Q: What surface does this binder cover?

A: A mostly helical patch on a cyclic nucleotide-binding domain-containing protein, where hydrophobic side chains lie among positively charged ones. All structures and binding effects here are predicted, not measured.

Q: Here is the target: MKELIDNLCQLTVKRQIHWDTIDNLNIHGMPYSQQFQHILPDKSFFAKSGDRIFIVLYGEVRDFIRLQTVKHYFLQELIGDDIHKVNASEHDIIKLHTIITIT

And the starting 93-residue minibinder: NSFEERAEQRITEILRKVVSSNQVSNFTDKHYNIIRKEAKKRVLKKAKKRIKAHGGKISLKELRRELAIPIIDTVMELYAEQGAIADAEEAAQ

Here is the predicted structure of the unmutated complex.
């Protein structure tokens, strides 16, 4: 899975993959951004690569007991009609997300 | 050299954006300042090598793209180093 993340980072830097916000992603005729609590659509991205779609989700959950915001990052892959969670470390997903936002 | 000055300014701006977006609860301003300063030093060294490899000139857009991964790798290394220091400081209190 680190190899997949490294490849996505390289494709992003080389402009061989294009990321758009999930506001523009519809799956089965429904806006994907509306299917989550706490996901920020303008900071979550998707990209088409061949017959696969990669989805980087960014979310924030406010912890009112500790008075802090907890950040969450997820990587998903859509193949055909099925969405699969990519089992990668949060460290690697943060790297990919940050590269998407700064390029 | 105005290109090198503009490249340094761009790298500084990127580093401020990356650091401001990545907060750690037990970090003080000193930890963030060390990360920004040391990351800038290491990234500028890499930038000079990339400019030289392109025959002395490369656009700022191209340089930014080539440096994106080195920037993030450097920042994450420094976060790990400063994280160990901050954890030790917290434990000593």
């Amino acid at each position: 899975m680190k190899e997949l993340i490294d490849n996505l980072c390289q494709l992003t830097v080389k402009r061989q993959i294009h990321w758009d916000t999930i506001d523009n992603l519809n799956i089965h005729g429904m806006p994907y951004s509306q299917q989550f609590q706490h996901i920020l659509p303008d900071k979550s991205f998707f990209a088409k690569s061949g017959d696969r779609i990669f989805i980087v989700l960014y979310g924030e959950v406010r912890d009112f007991i500790r008075l802090q915001t907890v950040k969450h990052y997820f990587l998903q892959e859509l193949i055909g009609d099925d969405i699969h969670k990519v089992n990668a470390s949060e460290h690697d997903i943060i790297k990919l997300h940050t590269i998407i936002t700064i390029t | 050299n105005s290109f090198e000055e503009r490249a340094e300014q761009r790298i500084t701006e990127i580093l401020r954006k990356v650091v401001s977006s990545n907060q750690v609860s037990n970090f003080t301003d000193k930890h963030y300042n060390i990360i920004r300063k040391e990351a800038k030093k290491r990234v500028l060294k890499k930038a000079k090598k990339r400019i030289k490899a392109h025959g002395g000139k490369i656009s700022l857009k191209e340089l930014r793209r080539e440096l994106a991964i080195p920037i993030i790798d450097t920042v994450m290394e420094l976060y790990a180093e400063q994280g160990a220091i901050a954890d030790a400081e917290e434990a000593a209190q």

How do they meet?

A: The binder's third helix lays Ile69 against target Cys9, Gln10 and Val13, Ile72 against Lys95, Thr98 and Ile102, and Met76 against His91 and Lys95. Its Asp73 forms a salt bridge with target Lys95. The first helix reaches target Thr98 and Lys71.

Q: What does mutating binder isoleucine 69 to phenylalanine do to binding?

A: It weakens predicted binding. The ring may be too bulky for isoleucine's place against target Cys9, Gln10 and Val13, though the mutant cannot be placed reliably.

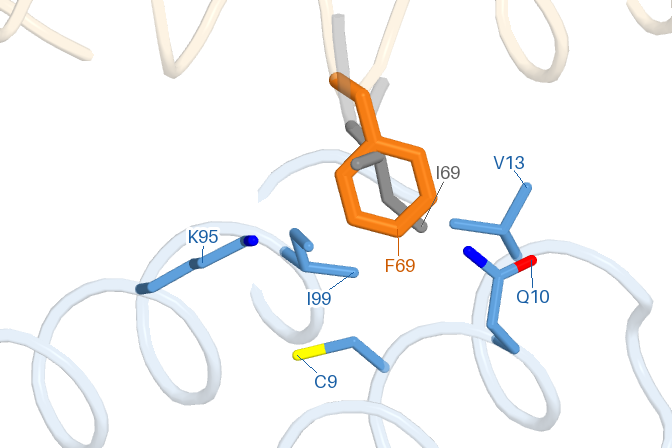
Isoleucine 69 (gray) to phenylalanine (orange), with target Cys9, Gln10 and Val13 in blue. These views use one predicted model apiece and draw its polar contacts as dashes; the description keeps to bonds found in a majority of the models.

Q: Sort isoleucine 69 to tyrosine plus aspartate 73 to tyrosine: stronger binder, weaker binder, or no change?

A: Weaker than the start, by prediction. A hydrophobic contact is altered and the charge pairing with target Lys95 removed, so neither mutation alone can be blamed.

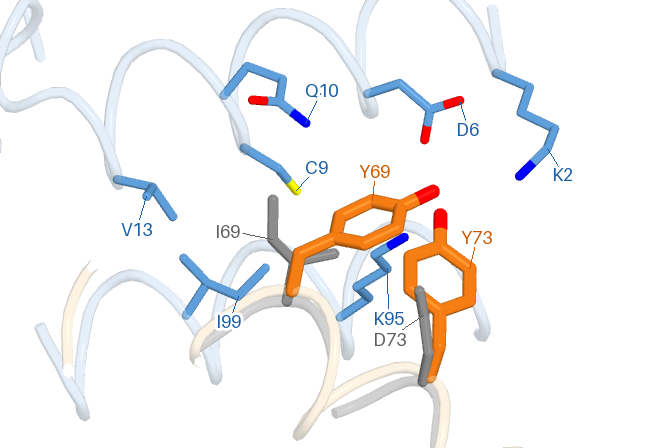
Isoleucine 69 and aspartate 73 to tyrosine, laid onto the earlier pose near target Cys9, Val13 and Lys95.

Q: Could you tell me how binding shifts, if at all, with isoleucine 69 to methionine?

A: Downward, in the model. The new contacts are uncertain, but a flexible, unbranched chain may fit target Cys9 and Val13 less snugly.

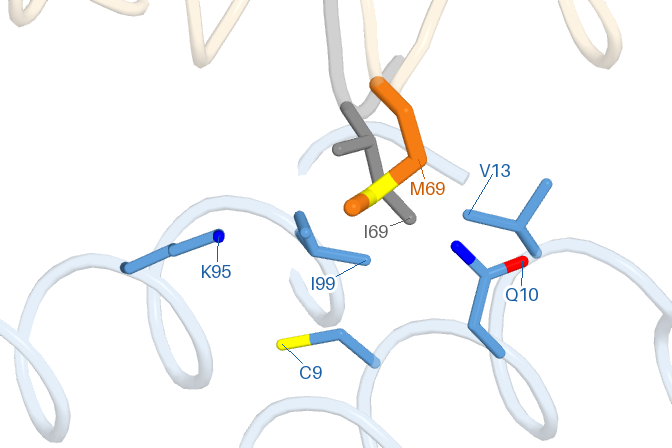
Isoleucine 69 to methionine, with target Cys9, Gln10 and Val13.

Q: What does methionine 76 to isoleucine do?

A: It weakens computed binding. Methionine reaches target His91 and Lys95, which shorter, branched isoleucine may struggle to do; no dependable structure confirms this.

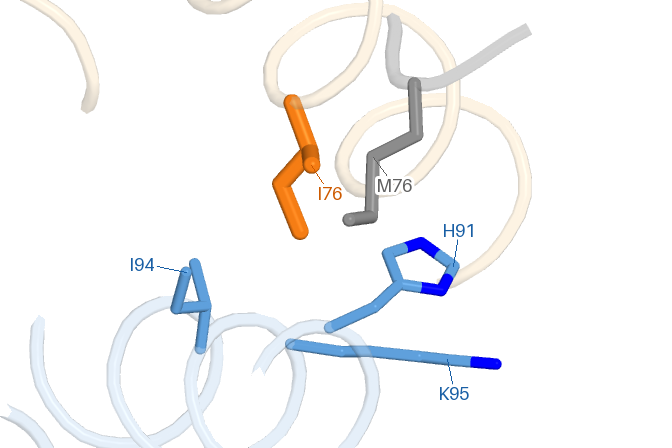
Methionine 76 to isoleucine, with target His91, Ile94 and Lys95.

Q: Is isoleucine 69 to leucine stronger, weaker or unchanged?

A: Predicted weaker. Its placement is unresolved, but leucine matches isoleucine in size, suggesting that shape matters beside target Cys9 and Val13.

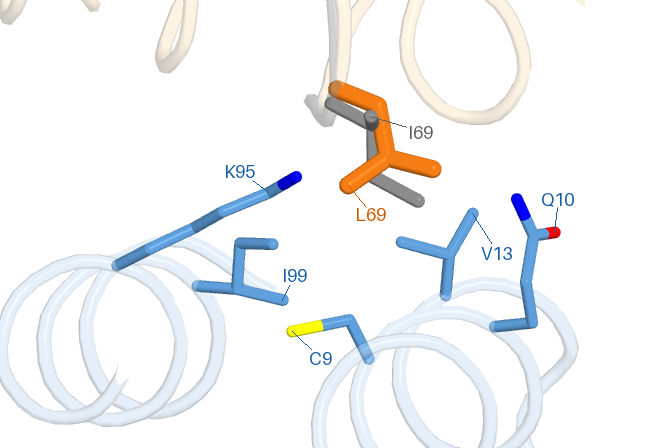
Isoleucine 69 to leucine, with target Cys9, Gln10 and Val13.

Q: How does binding shift with aspartate 73 to glutamine?

A: It is expected to fall. Neutral glutamine can hydrogen-bond but cannot keep the salt bridge to target Lys95, which is the likely cost.

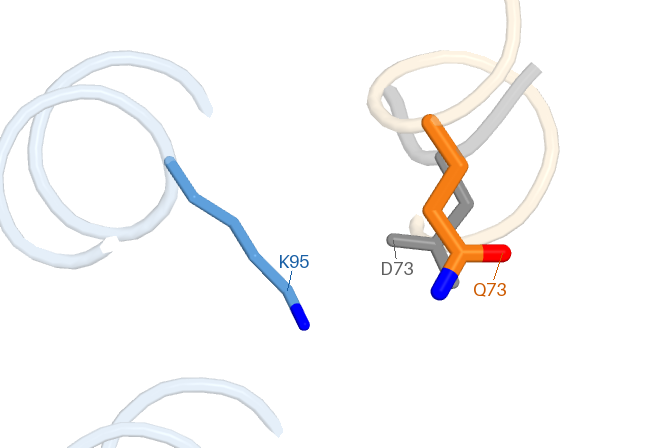
Aspartate 73 to glutamine, with target Lys95.

Q: What do glutamate 66 to serine and isoleucine 69 to histidine do together?

A: They weaken modelled binding. Binder Glu66 has no consistent target partner, so a polar ring beside target Val13 is the likelier cause, though the effects are not separated.

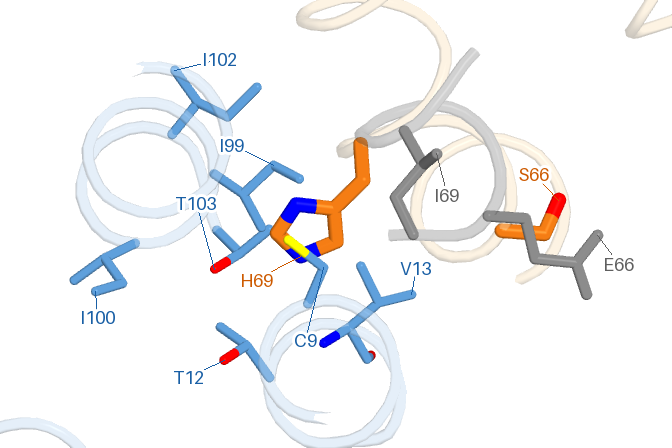
Glutamate 66 to serine and isoleucine 69 to histidine, laid onto the earlier pose near target Cys9, Val13 and Ile99.

Q: Which bin takes arginine 64 to leucine with aspartate 73 to asparagine?

A: Weaker binder, as predicted by the model. Binder Arg64 only grazes target Ile102 and Thr103, while asparagine gives up the charge facing Lys95. That echoes the glutamine mutant, but either mutation could contribute.

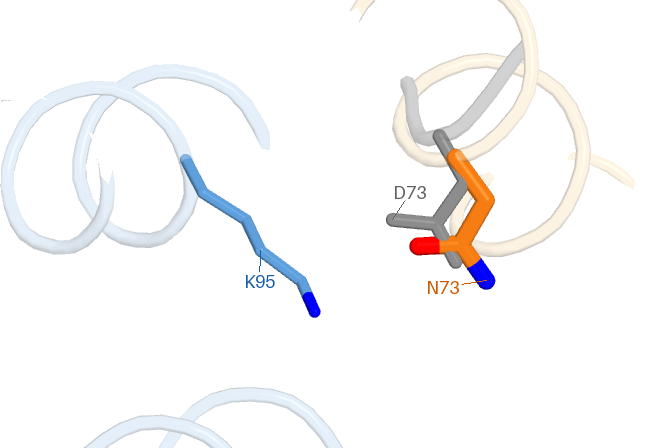
Aspartate 73 to asparagine, with target Lys95.

Q: How does binding shift with arginine 65 to glutamine plus methionine 76 to serine?

A: The prediction shifts downward. Glutamine should ease repulsion from target Arg15, but arginine also rests against that residue, and serine probably cannot replace methionine against His91 and Lys95.

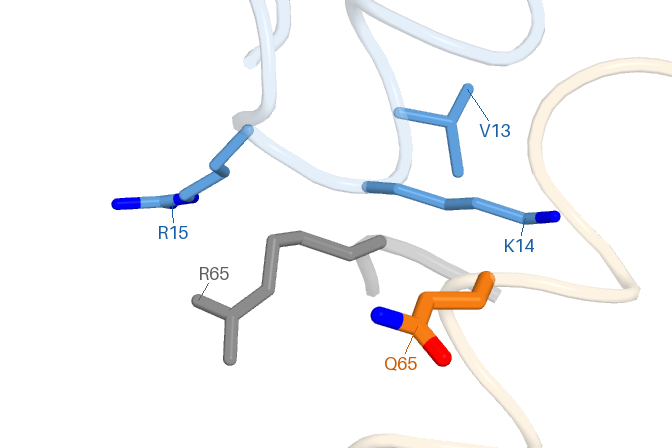
Arginine 65 to glutamine, with target Val13, Lys14 and Arg15.

Q: What does isoleucine 69 to valine do?

A: It weakens predicted binding. Valine keeps the branching but loses a carbon, perhaps leaving a gap beside target Cys9 and Val13. Like every mutant so far, it has no trustworthy bound structure, and the start remains the running best.

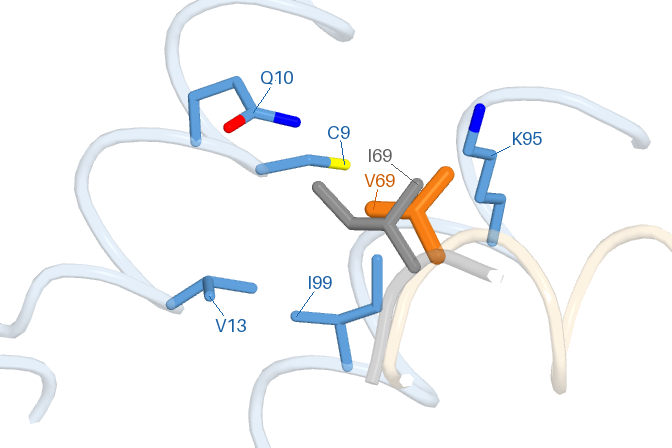
Isoleucine 69 to valine, with target Cys9, Gln10 and Val13.

Q: Sort arginine 10 to valine with asparagine 22 to phenylalanine: stronger, weaker or no change?

A: Much stronger by prediction, making this the running best. Binder Asn22 merely brushes target Lys71 and Ile94, whereas phenylalanine lies against His91, Ile94 and Lys95, plausibly burying more hydrophobic surface. Binder position 10 makes no lasting contact either way, but could act indirectly.

Elsewhere, binder Ile14 and Lys17 meet target Ile102 as Ile72 leaves it, and the backbone hydrogen bond to target Lys71 passes from Ser21 to Ser20.

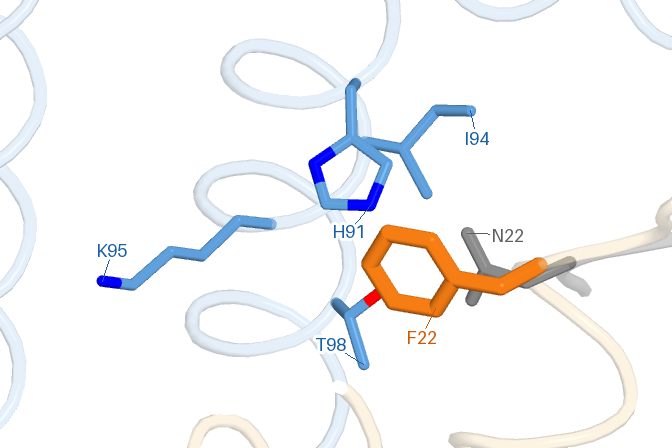
Asparagine 22 to phenylalanine, the old binder laid onto the new pose, with target His91, Ile94 and Lys95.

Q: From there, how does binding shift with phenylalanine 22 to valine?

A: Sharply downward, in the model. Valine keeps target Ile94 but loses His91 and Lys95, suggesting that the ring's reach matters. Phenylalanine stays.

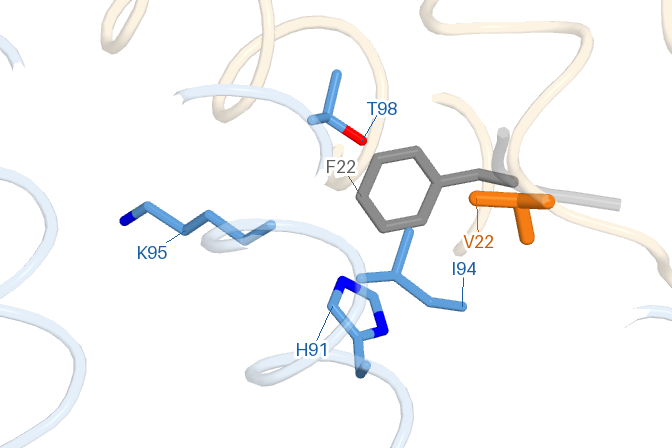
Phenylalanine 22 to valine, with target His91, Ile94 and Lys95.

Q: What does isoleucine 69 to serine do?

A: It greatly weakens predicted binding. No reliable arrangement emerges; small, polar serine presumably leaves the hydrophobic patch around target Val13 uncovered.

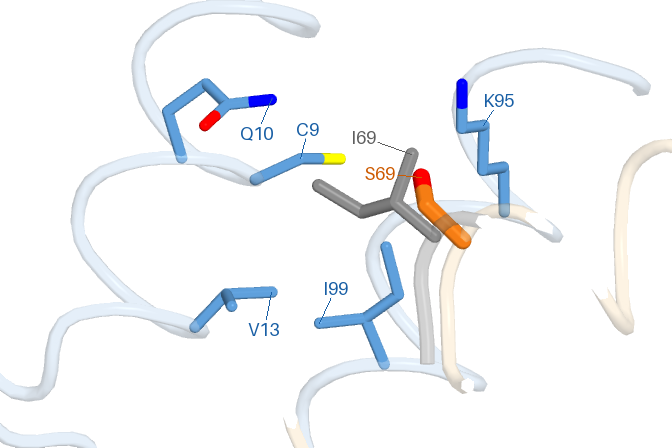
Isoleucine 69 to serine, with target Cys9, Gln10 and Val13.

Q: Is tyrosine 79 to valine stronger, weaker or unchanged?

A: Much stronger, as computed, and it joins the running best. Tyrosine has no stable target contact and valine only skims His91, so local contacts don't explain the gain. The binder may settle differently: its Gln23 gains hydrogen bonds to the backbone of target Thr69 and Lys71, although its Ser21 loses one to Thr98 and its Phe22 leaves Lys95.

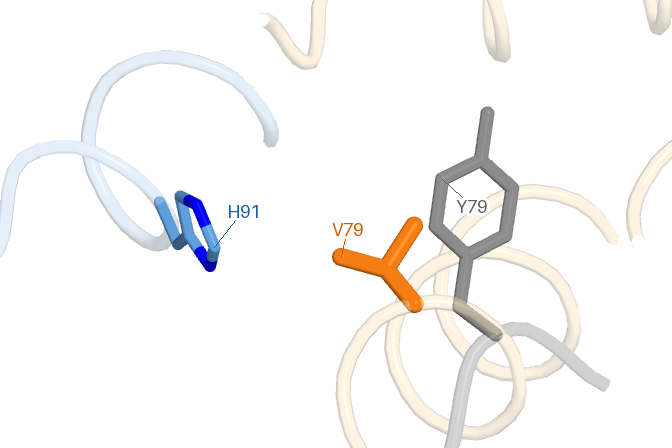
Tyrosine 79 to valine, with target His91.

Q: How does binding shift with isoleucine 72 to alanine?

A: Predicted binding rises, so alanine is carried forward. It keeps target Thr98 and Ile99 while giving up Lys95. Binder Val18 and Ile71 now reach target Ile102, suggesting that a smaller side chain lets its neighbours sit closer. The backbone bond to target Lys71 returns to binder Ser21, while Phe22 loses target His91 and Gln23 loses target Thr69.

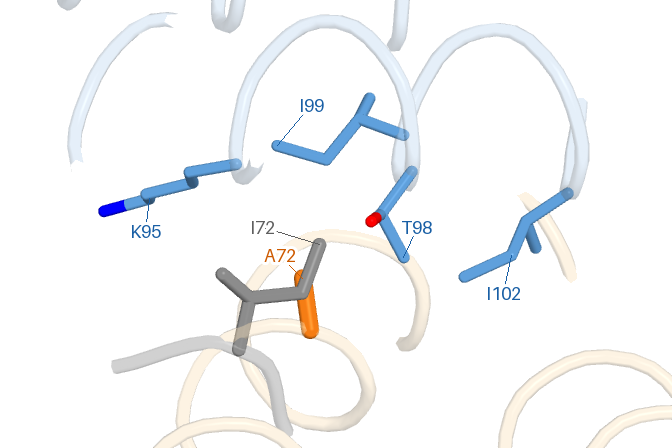
Isoleucine 72 to alanine, with target Lys95, Thr98, Ile99 and Ile102.

Q: What do phenylalanine 22 to glutamine and arginine 64 to serine do?

A: They weaken modelled binding. In the running best, Phe22 rests on target Ile94, and Arg64 lies against target Ile102 and hydrogen-bonds to its backbone. Both replacements make only glancing contact, so either loss could matter.

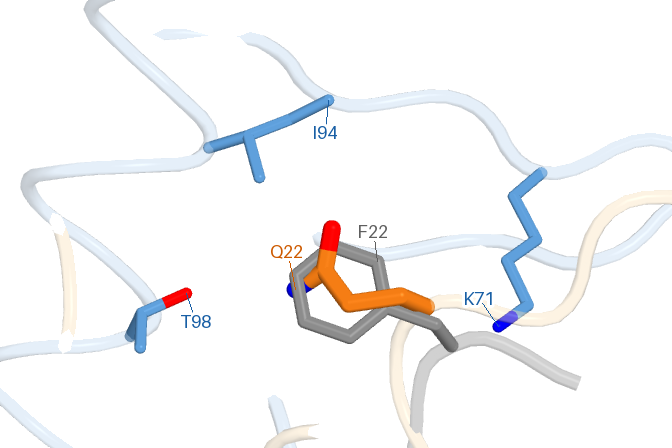
Phenylalanine 22 to glutamine, with target Lys71, Ile94 and Thr98.

Q: Which design is best overall?

A: The one combining arginine 10 to valine, asparagine 22 to phenylalanine, isoleucine 72 to alanine and tyrosine 79 to valine. It is predicted to bind far better than the start, with a confidently modelled interface.

Its sequence is: NSFEERAEQVITEILRKVVSSFQVSNFTDKHYNIIRKEAKKRVLKKAKKRIKAHGGKISLKELRRELAIPIADTVMELVAEQGAIADAEEAAQ

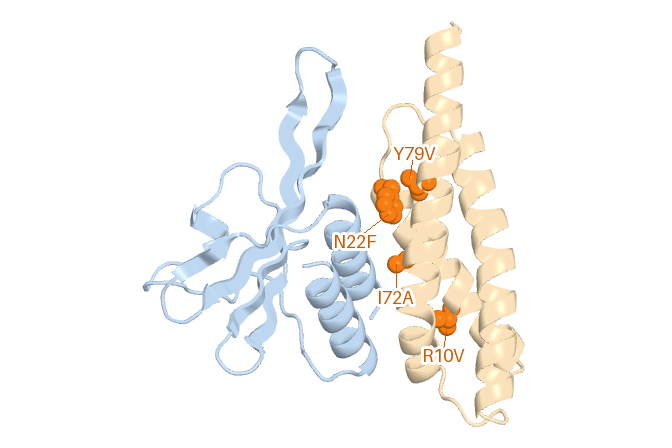
The final complex, with the target pale blue, the binder pale orange and side chains that differ from the start as orange spheres.

Q: What does this target want from a binder?

A: On the binder's third helix, the predictions favor isoleucine at 69 against target Cys9, Val13 and Ile99, a negative charge at 73 for Lys95, and methionine's long hydrophobic chain at 76 across His91, Ile94 and Lys95. They prefer smaller side chains at 72 and 79, namely alanine and valine. On the first helix, they favor a large hydrophobic ring at 22 over target Ile94, and both helices gather around target Ile102.

They disfavor reshaping binder Ile69, even conservatively, neutralizing Asp73, shortening Met76 or shrinking Phe22. Binder Val10, Arg64 and Arg65 belong to the best design, but no single mutation establishes their worth.